# Nanobody variants against an archaeal Lrp/AsnC regulator

The surface covered by this nanobody consisted of a helix, a neighbouring beta strand and the loop between them, with aromatic and aliphatic side chains lying among charged ones. It belonged to an archaeal transcriptional regulator of the Lrp/AsnC family.

Target sequence: MYEAYLQRREAGSTAIGFVLIGTHPTKEKEVYHALLAIKEVVELYPLFGEYDLIAKVEASDYDTIGEIVVSKIRAIEGVRATKTLARMAF

Starting nanobody: EVQLVESGGGLVQPGGSLRLSCAASGFSISNYWMSWVRQAPGKGLEWIGRILFFDVTEYNPSLKSLVTISRDNSKNTLYLQMNSLRAEDTATYYCARARTNSVQANPLDADYWGQGTTVTVSS

Computed backbone of the complex, before any changes:
């Protein structure tokens, strides 16, 4: 009960996901810029390797993170692929 | 040691242009979001804009048409180009390193600041 109360007081965000984002060649900047407009994307970094960007996404729950990925992130022109990694709760 | 040193300030006529530089040392500017901020005499801090990864820039809407932020990573130097300067642009101009690279952070929240360079717009 007390822990649930504290979670509701902590910025209203209870779920964190990390989304790996692959972009089409030459689209990295455009996708980066479009991702910055998504309010639930709180951190965003370029990567080397299989994926081009990683986004830290915060939302009220993991279902909402999934909706953000499908409806907002994947909808960006230039996004080739995404992979969502949920943060473990402790 | 992290240092930021602004330069290029001075006296300029109304309608004139000026480019400010910010030489960084002790870190690579390519790894941080970098901001320009100004403070007019007797006034609070006003955020001008910032440069993010991939050289994406964001500006204070009230200044957007007057300023351009760029950087040269090989020189570890941040630039502020200002055009069509007016008397109200008289201020001390600071460069700053973002404390966090996050859109949720206050853009004035920086962990390192330069000493500033003074721009005076006067006829």
């Amino acid at each position: 009960m007390y822990e649930a109360y504290l979670q509701r007081r902590e910025a209203g965000s209870t779920a964190i996901g990390f989304v790996l984002i692959g972009t089409h060649p030459t689209k990295e900047k455009e996708v980066y810029h479009a991702l910055l407009a998504i309010k639930e994307v709180v951190e965003l970094y370029p990567l080397f390797g299989e994926y081009d960007l990683i986004a830290k996404v915060e939302a009220s729950d993991y279902d909402t993170i999934g909706e953000i990925v499908v409806s907002k992130i994947r909808a960006i022109e230039g996004v080739r692929a995404t992979k969502t990694l949920a943060r473990m709760a402790f | 040691e992290v240092q930021l040193v602004e330069s290029g300030g001075g006296l300029v006529q109304p309608g004139g242009s000026l480019r400010l530089s910010c030489a960084a040392s002790g870190f690579s500017i390519s790894n941080y979001w970098m901001s320009w901020v100004r403070q007019a005499p007797g006034k609070g801090l006003e955020w001008i804009g910032r440069i993010l990864f991939f050289d994406v820039t964001e500006y204070n809407p009230s200044l957007k048409s007057l300023v351009t932020i760029s950087r040269d990573n090989s020189k570890n130097t941040l630039y502020l180009q200002m055009n069509s300067l007016r008397a109200e642009d008289t201020a001390t101009y600071y460069c700053a390193r973002a404390r966090t690279n996050s859109v949720q952070a206050n853009p004035l929240d920086a962990d390192y600041w330069g000493q500033g360079t003074t721009v005076t717009v006067s006829s």

All structures and binding effects here were model predictions, and experiments might show something different. Numbering is sequential along each chain and follows no antibody scheme.

## The CDR2 and CDR3 contacts

The first variant carried Val103Pro in CDR3, where valine had only grazed target Leu36, Val41 and Val42. The change tended to leave predicted binding alone. Proline rested against Leu36 and binder Gln104 gained contact with target Lys39, apparently to little effect, so the starting design remained the current lead.

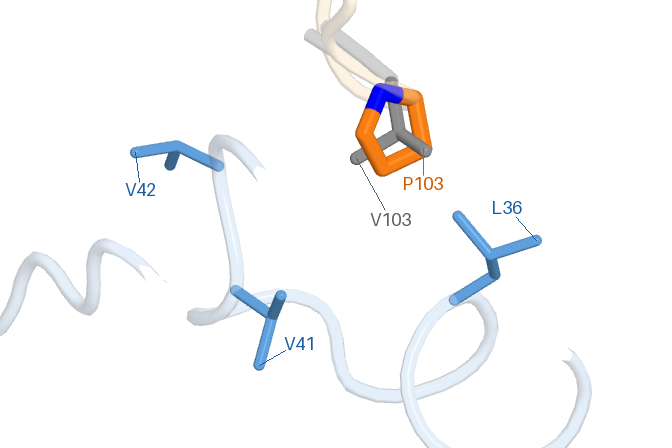
Val103Pro is shown with the old side chain gray, the new one orange, and target Leu36, Val41 and Val42 blue. Each close-up shows one of several predicted models, with close polar atoms joined by dashes; the discussion ignores those that don't recur across predictions.

Phe53Trp was paired with Ser102Met. In CDR2, Phe53 had touched target Tyr32, Tyr45 and Pro46, while Ser102 in CDR3 had hydrogen-bonded to the backbone of target Val42. This variant showed far poorer modelled binding. It could not be placed reliably, perhaps because one or both larger side chains lacked room.

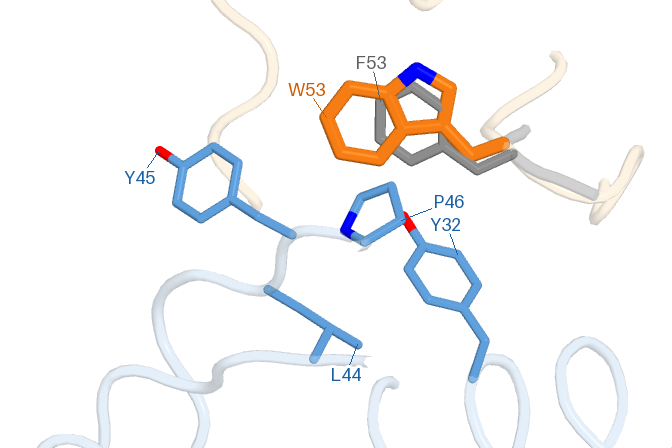
Phe53Trp is shown with target Tyr32, Leu44, Tyr45 and Pro46.

Phe53Ser removed the same ring, alongside Asn101His, where asparagine had leaned on target Tyr45. With these changes, the predicted interaction was essentially undisturbed, and neither was kept. Histidine still met Tyr45. Serine touched target Tyr32 and Pro46 and hydrogen-bonded to the former, possibly compensating for the lost ring.

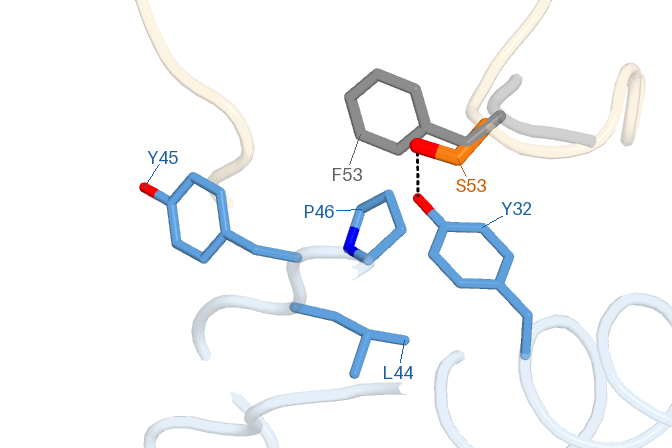
Phe53Ser is shown with target Tyr32, Leu44, Tyr45 and Pro46.

Phe54Gln came with Ser102Tyr. Binder Phe54 had nestled among target Glu28, Lys29, Tyr32, Pro46 and Leu53, and Ser102 had bonded to target Val42. There was reason to expect much weaker binding from this pair. No dependable pose emerged; lost hydrophobic packing, crowding at the strand, or both could have been responsible.

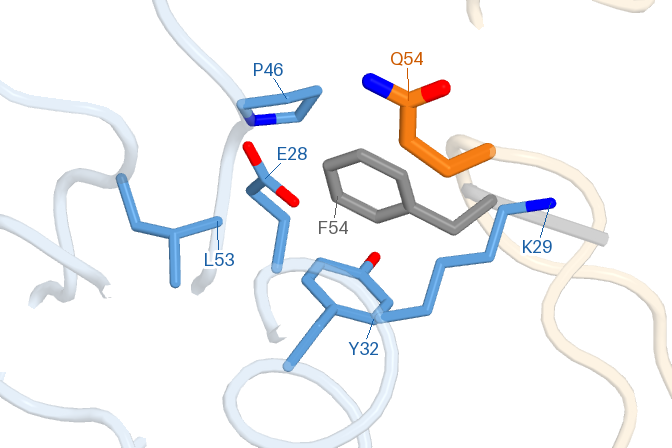
Phe54Gln is shown with target Glu28, Lys29, Tyr32, Pro46 and Leu53.

Consider next Val56Ile with Val103Pro. Binder Val56 had lain against Lys29, Tyr32 and His33 on the target helix, while Val103 made only glancing contacts. The pair improved predicted binding and became the current lead.

Isoleucine kept the same partners and proline met target Leu36. Binder Thr100 gained contact with target Glu43, while binder Leu52 eased off Leu36. Since proline alone had been neutral, isoleucine probably helped by covering the helix more fully, though the two may have cooperated.

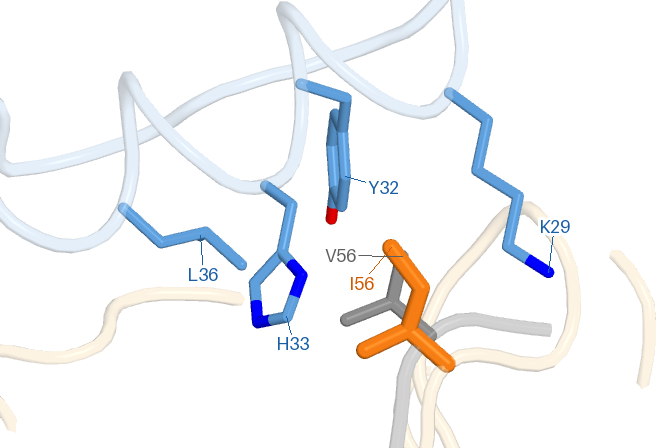
Val56Ile is shown with target Lys29, Tyr32, His33 and Leu36.

## Around the target helix

Phe53Thr and Phe54Arg replaced both rings that had pressed against target Tyr32 and Pro46. The variant showed far poorer computed binding than the current lead. It had no trustworthy pose, suggesting that polar and charged side chains could not replace both aromatics at once.

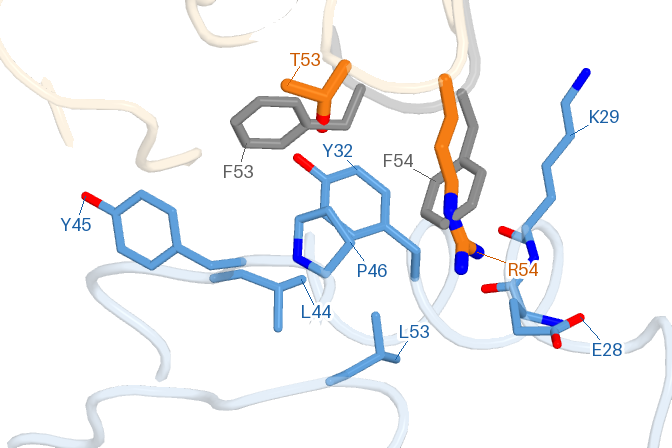
Phe53Thr and Phe54Arg are laid onto the earlier pose, with target Glu28, Lys29, Tyr32, Tyr45, Pro46 and Leu53.

Leu52Asp altered a CDR2 leucine that had contacted target Tyr32. Due to this change, the modelled interaction was severely undermined. No reliable placement was found, plausibly because a carboxylate is costly to shield from water among hydrophobic neighbours.

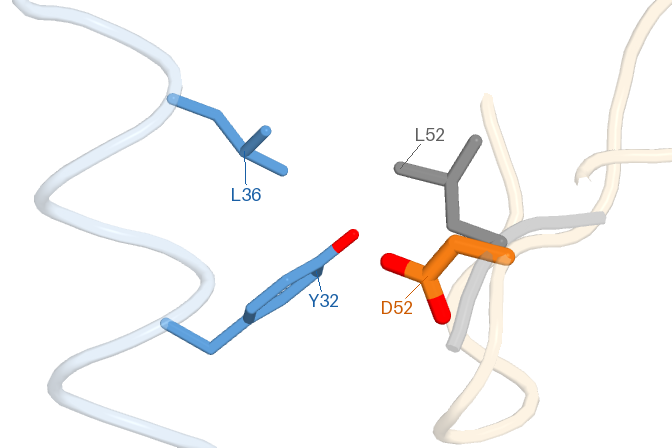
Leu52Asp is laid onto the earlier pose, with target Tyr32 and Leu36.

Ile56Lys and Pro103Trp changed residues that had covered target Lys29, Tyr32 and His33, and target Leu36, respectively. Much weaker binding was to be expected from this variant. Its pose was uncertain. Lysine may have been repelled by Lys29, or tryptophan may have been too bulky, but the effects were not separated.

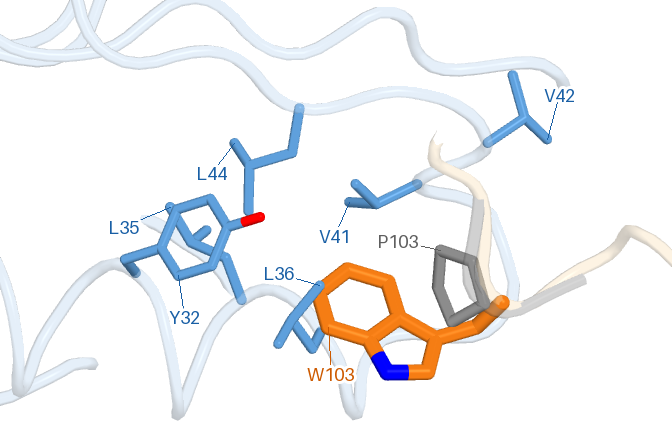
Pro103Trp is laid onto the earlier pose, with target Tyr32, Leu35, Leu36, Val41, Val42 and Leu44.

## The target strand and adjoining hydrophobic patch

Take Ser102Glu, at the serine that had hydrogen-bonded to target Val42: it tended to worsen predicted binding. Glutamate sat close to target Glu43, making repulsion a likely cause. Binder Thr100 also lost its contact with Glu43, and binder Gln104 lost both its hydrogen bond to the target Lys39 backbone and its contact with Val42.

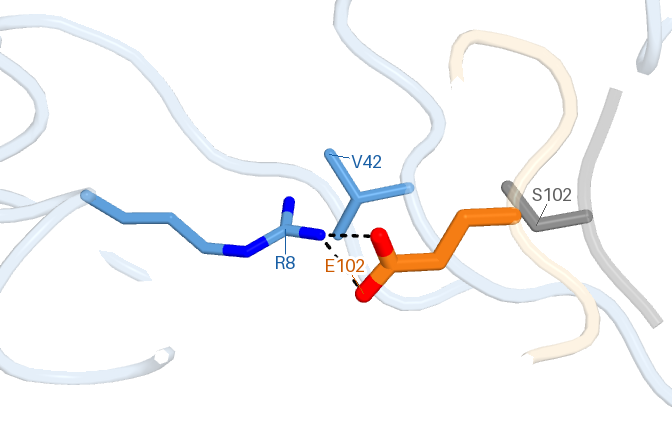
Ser102Glu is shown with target Arg8 and Val42.

Phe54Trp enlarged the ring seated between the target helix and target Pro46 and Leu53. This variant showed poorer modelled binding. It could not be positioned with confidence, which suggested that the site needed phenylalanine's size and shape as well as its aromatic character.

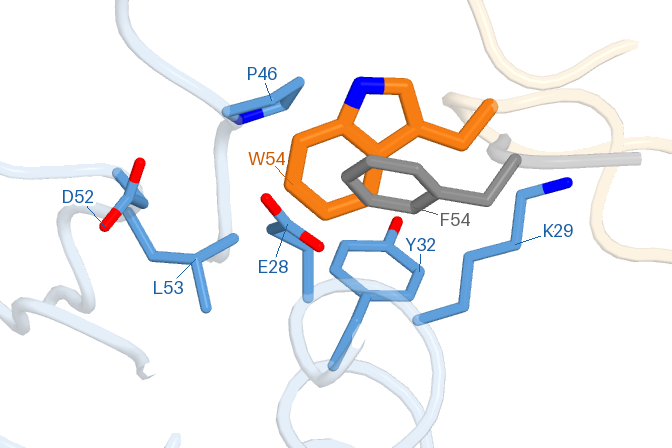
Phe54Trp is shown with target Glu28, Lys29, Tyr32, Pro46, Asp52 and Leu53.

Asn101Met replaced the amide lying against target Tyr45. Due to this change, the predicted interaction was reinforced, and the variant became the current lead. Methionine kept that partner, although binder Thr100 lost contact with target Glu43. A flexible, nonpolar side chain probably suited the tyrosine ring better.

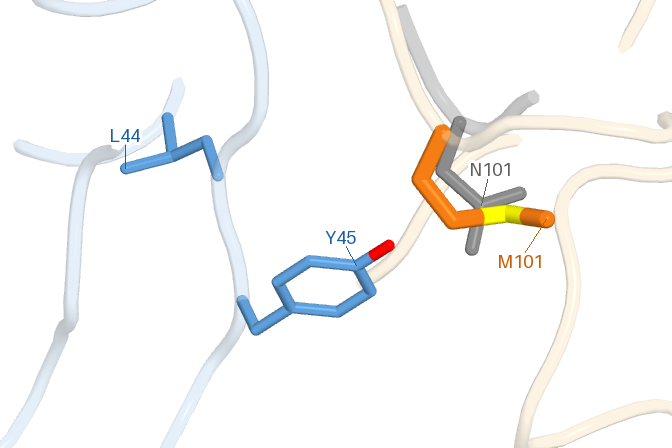
Asn101Met is shown with target Leu44 and Tyr45.

Ser102Gly removed the side chain of the serine bonded to the target Val42 backbone. There was reason to expect stronger binding, and glycine joined the current lead. It only brushed target Val42 and Glu43, but binder Thr100 regained contact with Glu43. Extra room or backbone freedom may have let CDR3 settle against the strand, outweighing the lost hydrogen bond.

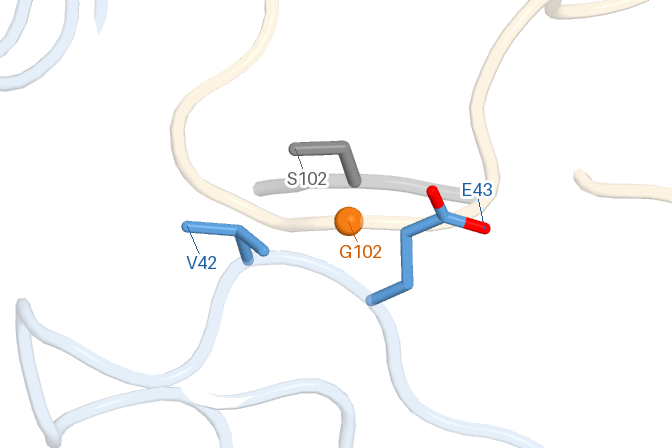
Ser102Gly is shown with target Val42 and Glu43.

## The CDR2 flanks and the CDR3 loop

Consider Leu52Ser, at a leucine that by then only skimmed target Tyr32 and Leu36. It greatly worsened predicted binding. Serine still grazed Tyr32, so direct contacts did not explain the drop. Together with the aspartate result, this suggested that leucine's hydrophobic bulk supported the shape of CDR2.

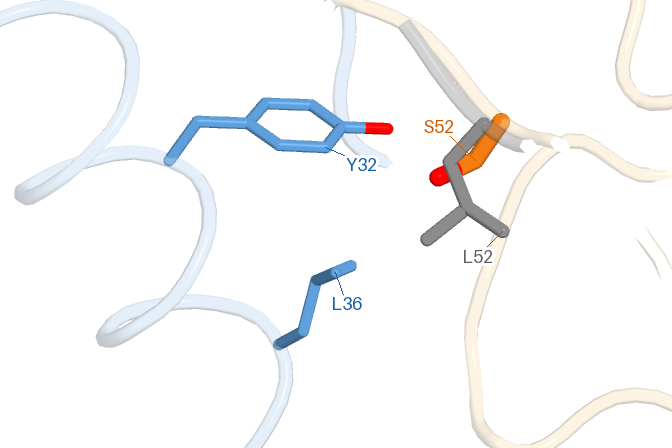
Leu52Ser is shown with target Tyr32 and Leu36.

Gly102Ser was combined with Gln104Lys. Glycine had lain lightly against the target strand, and glutamine against target Lys39. The variant showed poorer computed binding.

Serine recovered its bond to target Val42, while lysine bonded to the target Ile38 backbone and touched Lys39 and Val42. However, binder Thr100 left target Glu43, and binder Met101 lost a backbone-to-backbone hydrogen bond that the current lead made with target Leu44. That pairing may have mattered more than the added bonds, though lysine's own effect was not isolated.

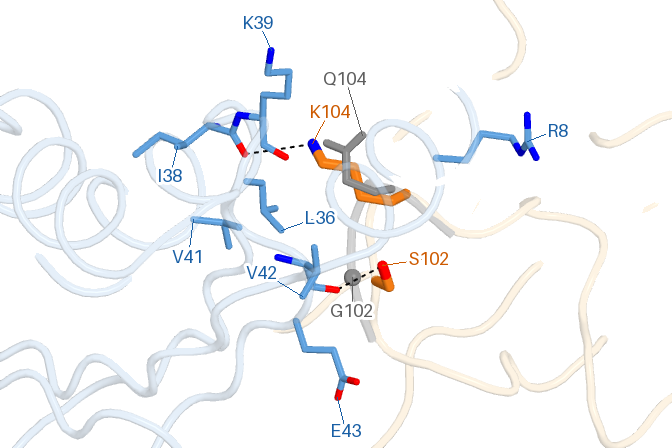
Gly102Ser and Gln104Lys are shown with target residues including Ile38, Lys39, Val42 and Glu43.

Met101Ala shortened the residue that had paired with target Leu44 and covered target Tyr45. Due to this change, the modelled interaction was undermined. Alanine retained both contacts, so the likely cost was a smaller nonpolar surface against the tyrosine.

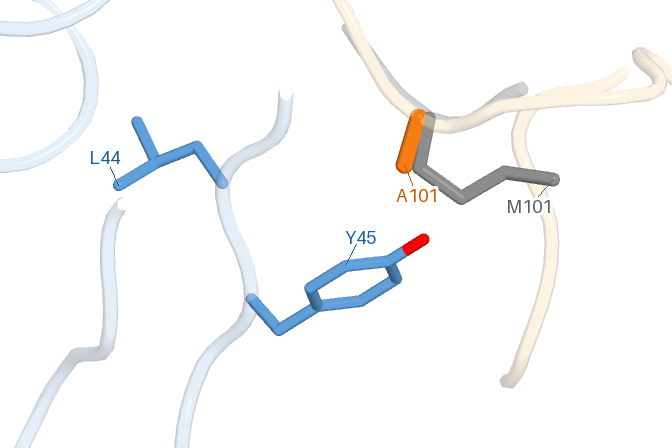
Met101Ala is shown with target Leu44 and Tyr45.

Glu58Asp came with Gly102Asp. The CDR2 glutamate had scarcely reached target Leu36, and the glycine had brushed target Val42 and Glu43. There was reason to expect far weaker binding. Binder Asp58 touched target Met1, binder Asp102 met Val42, and binder Thr100 lost Glu43. An acid near Glu43 was again a plausible cause, but either change could have contributed.

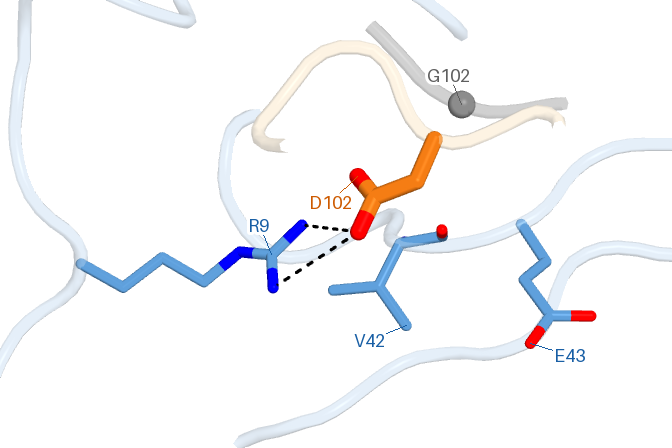
Gly102Asp is shown with target Arg9, Val42 and Glu43.

Glu58Gln removed the charge from that same marginal neighbour of target Leu36. It tended to leave predicted binding alone and was not kept. Glutamine made equally faint contact, suggesting that this charge mattered little.

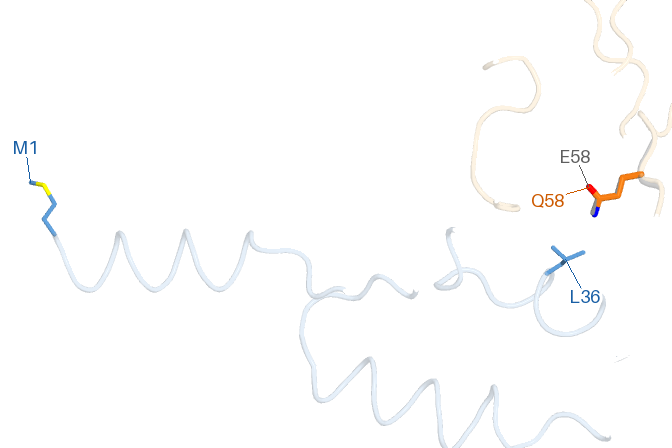
Glu58Gln is shown with target Met1 and Leu36.

## The whole interface

The best design carried Val56Ile, Asn101Met, Ser102Gly and Val103Pro. It had a confidently modelled interface and was predicted to bind far better than the start.

Final nanobody: EVQLVESGGGLVQPGGSLRLSCAASGFSISNYWMSWVRQAPGKGLEWIGRILFFDITEYNPSLKSLVTISRDNSKNTLYLQMNSLRAEDTATYYCARARTMGPQANPLDADYWGQGTTVTVSS

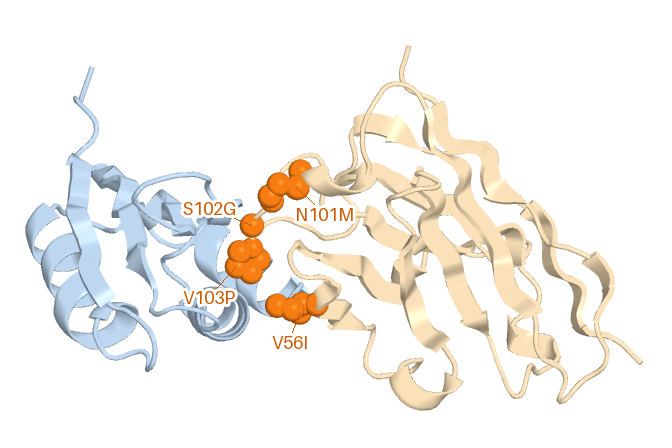
The final complex is shown with the target pale blue, the binder pale orange and the changed side chains as orange spheres.

Around target Tyr32 and Pro46, the predictions favored a hydrophobic CDR2: phenylalanine at binder position 54, leucine at 52 and probably isoleucine at 56. Position 53 kept phenylalanine but tolerated serine in one pairing. Binder Trp33, never varied, hydrogen-bonded to target Tyr32 and touched target Leu36.

Along the target strand, they favored methionine at binder position 101, covering target Tyr45 with its backbone paired to target Leu44, followed by glycine at 102. Binder Thr100, Pro103 and Gln104 completed the contact with target Glu43, Leu36 and Lys39, respectively.

The predictions argued against small polar or acidic residues at binder position 52, tryptophan at 54, alanine at 101 and an acid at 102. On the less certain evidence of paired changes, they also disfavored polar residues at 54, lysine at 56 and extra bulk at 53, 102 or 103.